Our target is the bacillithiol system redox-active protein YtxJ from Flavobacteriaceae: MGVFGNMFKKSSGQKKEEVKQNNINWIPLKTVDQIKAVTKRSHNKPVGIFKHSTRCAISKTVIKNFDQGFPKELNEKIDIFYIDLLNYRDVSNEVGYEYQVLHQSPQFLLINKGEAVLHASHYDITQIDLEKILK

Our starting binder is a nanobody of 120 residues: QVQLVESGGALVQPGGSLRLSCAASGRTSSIFTMRWYRQAPGKEREWVAYIWSRTGSTLYEDSVKGRFTISRDDARNTVYLQMNSLKPEDTAVYYCAAKAMIDGEKYKYWGQGTQVTVSS

The predicted pose of the binder on its target:
Amino acid sequence: MGVFGNMFKKSSGQKKEEVKQNNINWIPLKTVDQIKAVTKRSHNKPVGIFKHSTRCAISKTVIKNFDQGFPKELNEKIDIFYIDLLNYRDVSNEVGYEYQVLHQSPQFLLINKGEAVLHASHYDITQIDLEKILK
Amino acid sequence: QVQLVESGGALVQPGGSLRLSCAASGRTSSIFTMRWYRQAPGKEREWVAYIWSRTGSTLYEDSVKGRFTISRDDARNTVYLQMNSLKPEDTAVYYCAAKAMIDGEKYKYWGQGTQVTVSS
Repeated sequence: MGVFGNMFKKSSGQKKEEVKQNNINWIPLKTVDQIKAVTKRSHNKPVGIFKHSTRCAISKTVIKNFDQGFPKELNEKIDIFYIDLLNYRDVSNEVGYEYQVLHQSPQFLLINKGEAVLHASHYDITQIDLEKILK
Repeated sequence: QVQLVESGGALVQPGGSLRLSCAASGRTSSIFTMRWYRQAPGKEREWVAYIWSRTGSTLYEDSVKGRFTISRDDARNTVYLQMNSLKPEDTAVYYCAAKAMIDGEKYKYWGQGTQVTVSS
């Protein structure tokens, strides 16, 4: 029962259908070594990194809205990782160092060709038009 | 504020080896990553190898993995690219790049490039 599974099960409340109904194919980012994989993947297609705090009401609202507004077909055009900030602060810090984006919570970074080409924080995350950016 | 100078490019036969150097000067303590790129004639510049200043972790592009090794000498502020089992496809101008944080601003610096030619 990983943080990813807990997060989506709890955010979906009593209606368990939502676990299968997540629009984003979320990939947990739990190790500093995985950041190398993110960088490498980003040379083939864009990669998203979502920093999420499971104890923050703003973060819970933002990640829910971000997922609900995500077109499922975009999963083929972008891989999206999430970092559980409560348990993986070291990974979050290394992401900030690698891509030189000052840490915020919640935060989304778009990585392309080894660089953060876009980042947004707090409620601004829900205003990102990924479909337009990825076309 | 950061200067990068590559050296070590040469003409070499297939199967040969070369070691490239990238000497950094100036505000080198501000550098958080150094990278090797290459640009073949008529091609876009492409990444080759990364090394992280904080952790020393390395990452290689698939076509060079197992043949090329990036390393660093912190005392000399120099990053190396050891190139073994060279192929004609490795012919390119090799560039060193550094990313630095200076006074809260991000900067990217490039060296002048060094020519590597792999040919019989």

Every structure and outcome here is computed, not measured. Residues are numbered sequentially along each chain, with no antibody scheme.

The site has a helical part, with target K36, T39, K40 and H43 in one stretch and E94, Y97, E98 and Y99 in another. Nearby are the loop residues Q100 and G114 and the strand residues E115 and A116. The nanobody's CDR2 and neighbouring framework cover the helices, while CDR1 and CDR3 reach Q100, G114 and E115. We compare each variant with the best design so far, which we call the template.

We begin with two mutations in CDR1 and CDR2, R to Q at position 35 and T to Q at position 55. This variant is predicted to bind the target more loosely. In the template, R35 hydrogen-bonds to the backbone of target G114, while T55 has no lasting contact. The variant has no reliable modelled placement. We may suspect the loss of the arginine, but we cannot separate the two mutations, and we keep neither.

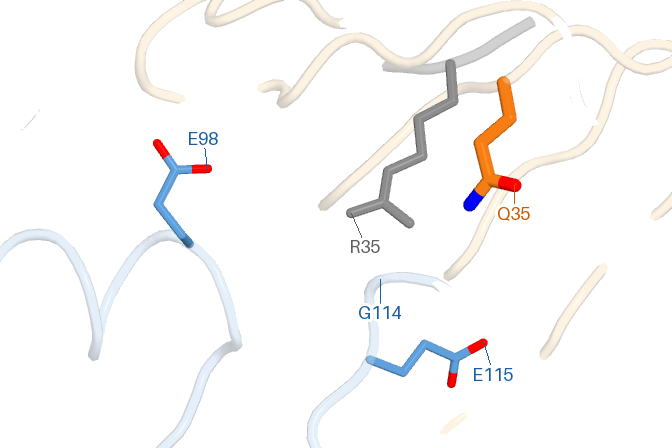
R to Q at position 35 near target E98, G114 and E115, with the old side chain gray, the new one orange and target residues blue. Throughout, dashed lines are the polar contacts of just the one model drawn; the description keeps to bonds found in a majority of the models.

Next is M to N at position 101, in CDR3. Judged against the template, it confers greatly improved predicted binding. The methionine rests against target Q100, whereas the asparagine hydrogen-bonds to it. Amides can both donate and accept hydrogen bonds, so asparagine is plausibly the better partner for a glutamine. The gain comes even though binder W52 loses a hydrogen bond to target E98. This variant becomes the template.

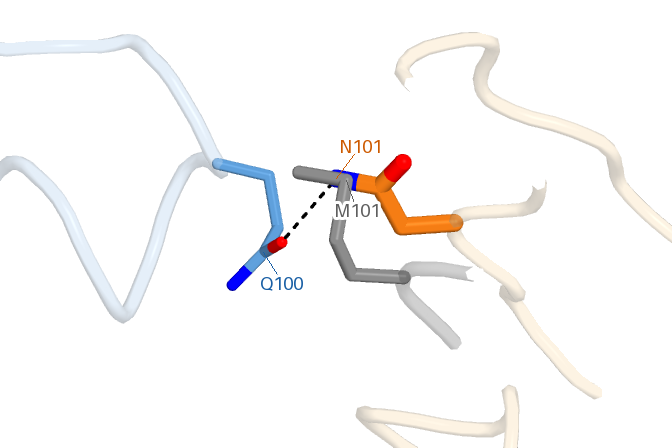
M to N at position 101, beside target Q100.

Now take R to N at position 54, in CDR2. Computed binding after this mutation is worse than that of the template. The arginine forms a salt bridge with target E94, lies against Y97 and makes a backbone hydrogen bond to it. The short, neutral asparagine holds no steady contact, which probably explains the decline. Other contacts shift too: binder R35, for instance, gives up its bond to target G114 and gains a salt bridge with E98. We keep R54.

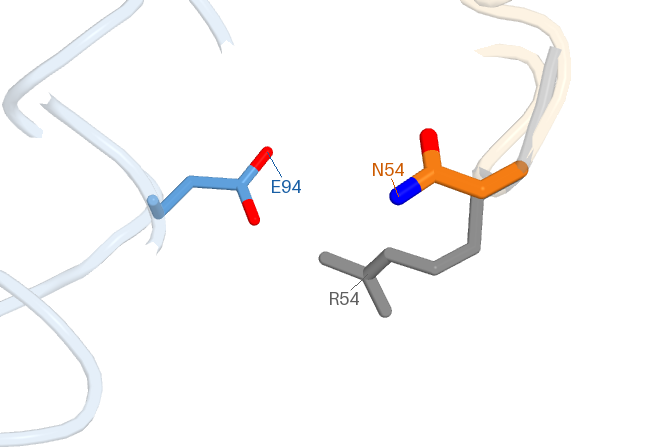
R to N at position 54 near target E94, with the old binder laid onto the new pose.

Suppose we combine R to M at position 54 with N to Y at position 101. The nanobody is now expected to bind far more loosely, and no trustworthy pose emerges. Methionine has no charge to offer target E94, and tyrosine may be too bulky to reproduce the asparagine's bond to target Q100. Either or both could be responsible. The template stands.

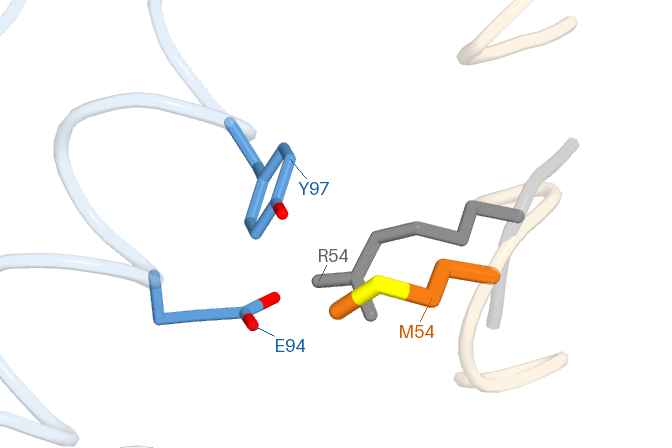
R to M at position 54, with target E94 and Y97.

Back in CDR1, we pair F to H at position 32 with R to N at position 35. Against the template, the pair confers sharply diminished predicted binding. Binder F32 touches target Q100 and makes a backbone hydrogen bond to Y97, and in this template R35 reaches both target G114 and, through a salt bridge, E115. The variant cannot be placed with confidence, so we can only infer that the smaller side chains fail to maintain these contacts. We drop both.

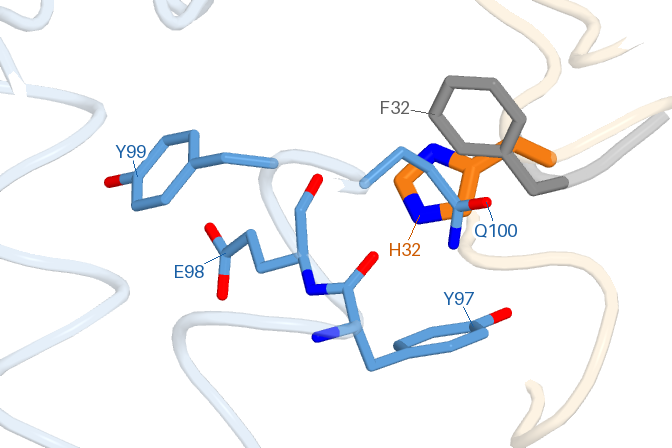
F to H at position 32, laid onto the earlier design's pose, with target Y97, E98, Y99 and Q100.

What about R to S at position 35, on its own? Modelled binding is far worse than the template's. Serine keeps neither the hydrogen bond to target G114 nor the salt bridge with E115. Binder K99 picks up the G114 backbone but loses its own bridge to E115. Here position 35 is isolated, and the result suggests that arginine's reach and charge matter. R35 stays.

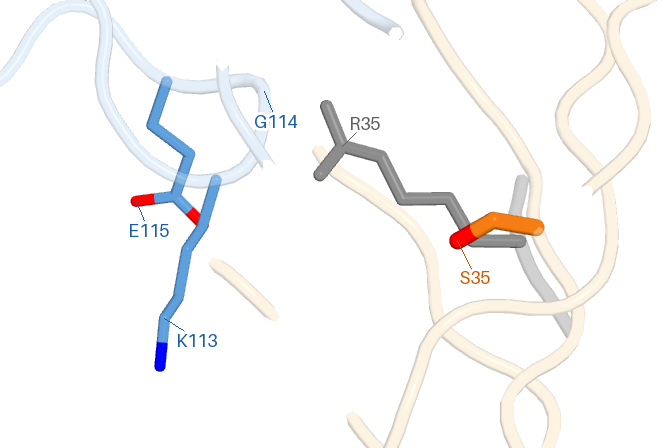
R to S at position 35, with target K113, G114 and E115.

With W to L at position 52, in CDR2, the nanobody is predicted to hold the target much more loosely. The tryptophan lies against target Y97 and E98. Leucine touches K36 and E98 instead, and binder W47 loses contact with target K40. New contacts from binder S53 and K99 do not compensate. It seems a smaller hydrophobic group cannot stand in for the broad indole ring, and we retain W52.

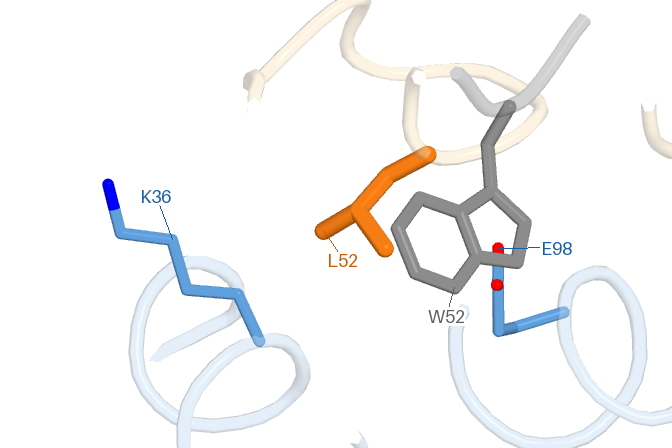
W to L at position 52 near target K36 and E98, with the old binder laid onto the new pose.

Now come R to W at position 54 and S to T at position 57. Relative to the template, they confer much weaker computed binding, with no dependable pose. Binder S57 only grazes target K36, whereas R54 carries the salt bridge to target E94. Tryptophan, like asparagine and methionine before it, removes that charge. This is a consistent explanation, though the threonine may contribute. Neither mutation is kept.

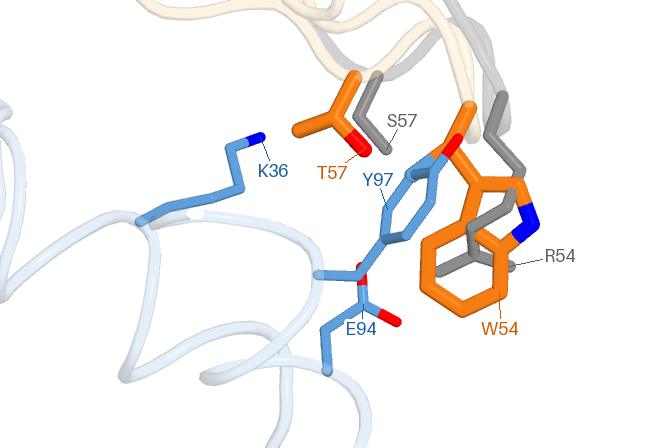
R to W at position 54 and S to T at position 57, with target K36, E94 and Y97.

Consider F to Q at position 32 together with W to K at position 52. Predicted binding is far worse than the template's, and the nanobody sits differently. Its Q32 has no stable partner, while K52 hydrogen-bonds to the backbone of target G69, touches P71 and forms a salt bridge with E131. Removing both aromatic rings may cost it the original site, and a new salt bridge elsewhere need not signal improvement. The template is unchanged.

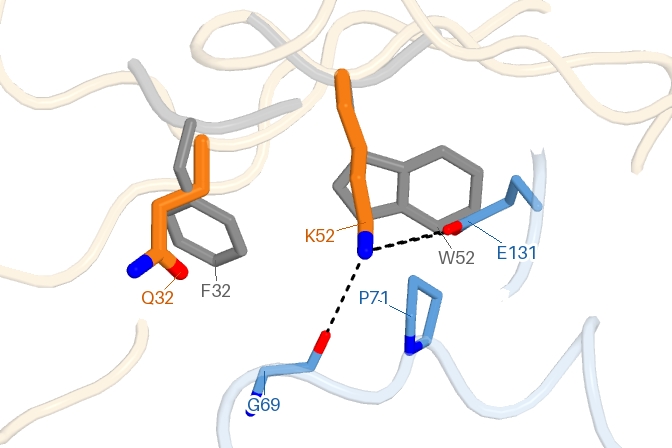
W to K at position 52 and F to Q at position 32, with target G69, P71 and E131 and the old binder laid onto the new pose.

Then we have F to Y at position 32 with T to S at position 33. This variant is predicted to bind more tightly. Tyrosine keeps an aromatic ring against target Q100, although the backbone bond to Y97 is no longer seen. Position 33 has no steady contact before or after, and binder K99 gains packing against target E115. These contacts do not clearly explain the gain, and neither mutation can take sole credit. Both enter the template.

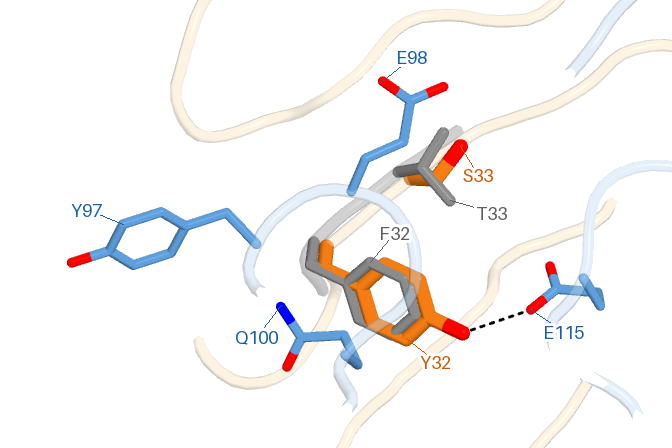
F to Y at position 32 and T to S at position 33, with target Y97, E98, Q100 and E115.

In CDR3, we turn to K to R at position 99. Judged against the template, it confers essentially no change in predicted binding. Both side chains lie against target E115 and form a salt bridge with it, so one long cation appears to do the job of the other. The template keeps its lysine.

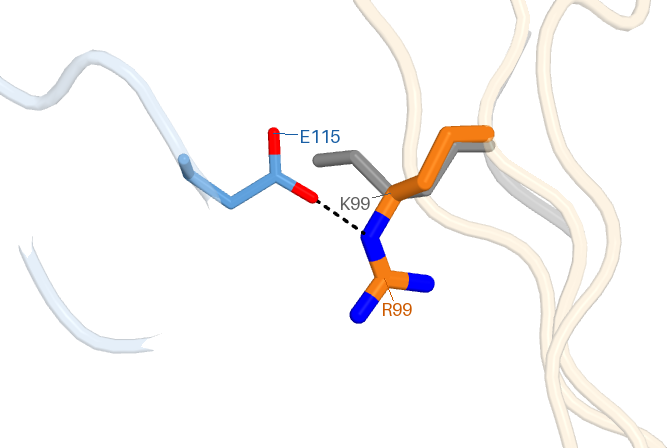
K to R at position 99, beside target E115.

After L to Y at position 59, in CDR2, computed binding is far worse than the template's. The leucine nestles against target K36, T39 and K40, where the lysines' hydrocarbon stems can offer a nonpolar surface. A larger, rigid ring may not fit there, although the variant gives no reliable structure to check. We stay with L59.

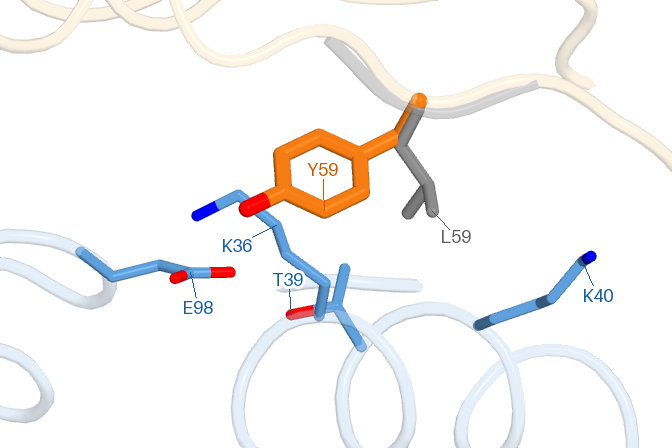
L to Y at position 59, laid onto the earlier design's pose, with target K36, T39, K40 and E98.

With Y to K at position 32, the nanobody is expected to bind far more loosely. The tyrosine rests on target Q100, and the lysine variant finds no convincing placement. A flexible, charged chain is probably a poor substitute for a flat ring against that amide, so Y32 remains.

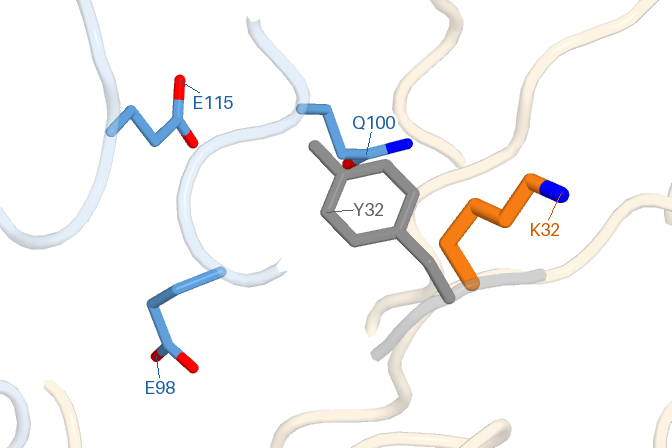
Y to K at position 32, with target E98, Q100 and E115.

Next is Y to N at position 50, in CDR2. Compared with the template, it confers greatly diminished modelled binding. The tyrosine both touches target T39 and hydrogen-bonds to H43. Asparagine can form hydrogen bonds too, but is presumably too short to do both jobs, and its pose is uncertain. We keep Y50.

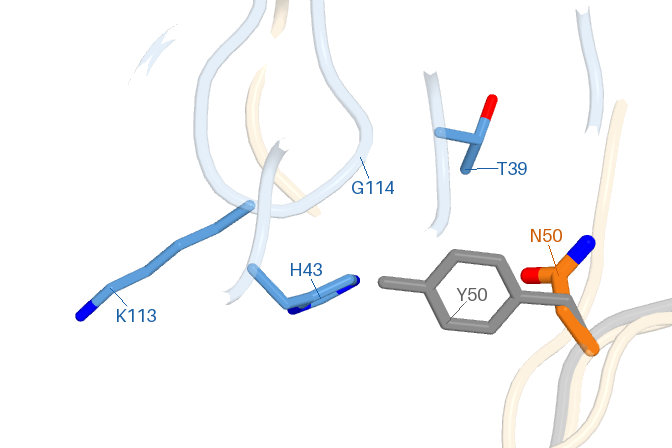
Y to N at position 50, laid onto the earlier design's pose, with target T39, H43, K113 and G114.

Now take W to H at position 52. Predicted binding is far worse than the template's, with no credible pose. In this template, the tryptophan spans target K36, T39 and E98 and hydrogen-bonds to the E98 backbone. Histidine is aromatic and can donate a hydrogen bond, but like leucine it offers less surface, which suggests that size matters here. W52 stays.

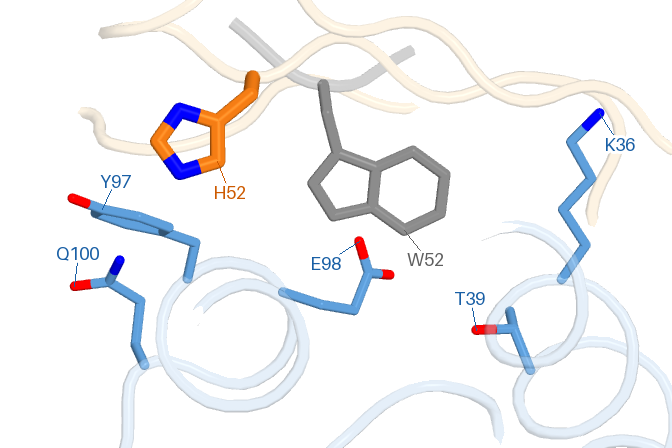
W to H at position 52, with target K36, T39, Y97, E98 and Q100.

With K to L at position 99, the nanobody is predicted to bind more tightly. Leucine still lies against target E115, but the salt bridge is gone, as is the one from binder R35 to E115. Meanwhile, binder Y50 gains packing against target H43, and binder K106 gains a hydrogen bond to the backbone of target A116. Since lysine and arginine fare alike and leucine does better, packing may matter more than charge at this position. We carry L99 forward.

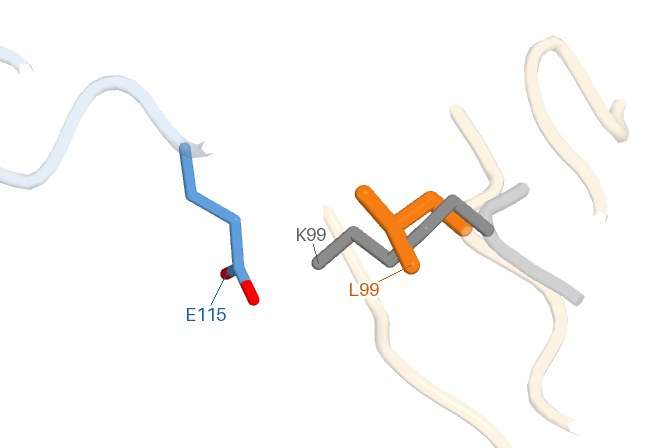
K to L at position 99, beside target E115.

That gives us the best design of the series, which carries Y32, S33, L99 and N101 and is predicted to bind far better than the start: QVQLVESGGALVQPGGSLRLSCAASGRTSSIYSMRWYRQAPGKEREWVAYIWSRTGSTLYEDSVKGRFTISRDDARNTVYLQMNSLKPEDTAVYYCAALANIDGEKYKYWGQGTQVTVSS

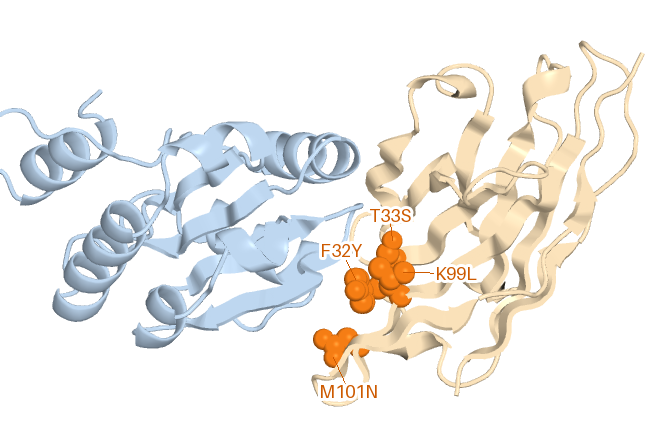
The whole final complex, with the target pale blue, the binder pale orange and the side chains that differ from the start as orange spheres.

So what does this target want from a binder? Over the helices, in a confidently modelled final interface, the predictions favor a CDR2 with tyrosine at 50 for target T39 and H43, tryptophan at 52 for K36, T39 and E98, arginine at 54 for E94 and Y97, and leucine at 59 for T39 and K40. Binder W47 and D62 also meet target K40, though no variant tests them.

Around target Q100, the predictions favor an aromatic ring at binder position 32, best as tyrosine alongside S33, and a small amide at 101. They favor arginine at 35 to reach the target's G114 backbone, and leucine at 99 against target E115, which still has a salt bridge with binder K108.

They argue against shrinking the aromatics at 50 and 52, replacing the arginines at 35 and 54 with neutral residues, and putting lysine at 32 or tyrosine at 59. And they suggest weighing each salt bridge on its own, because the one at position 54 appears worth keeping, while the one at 99 can go.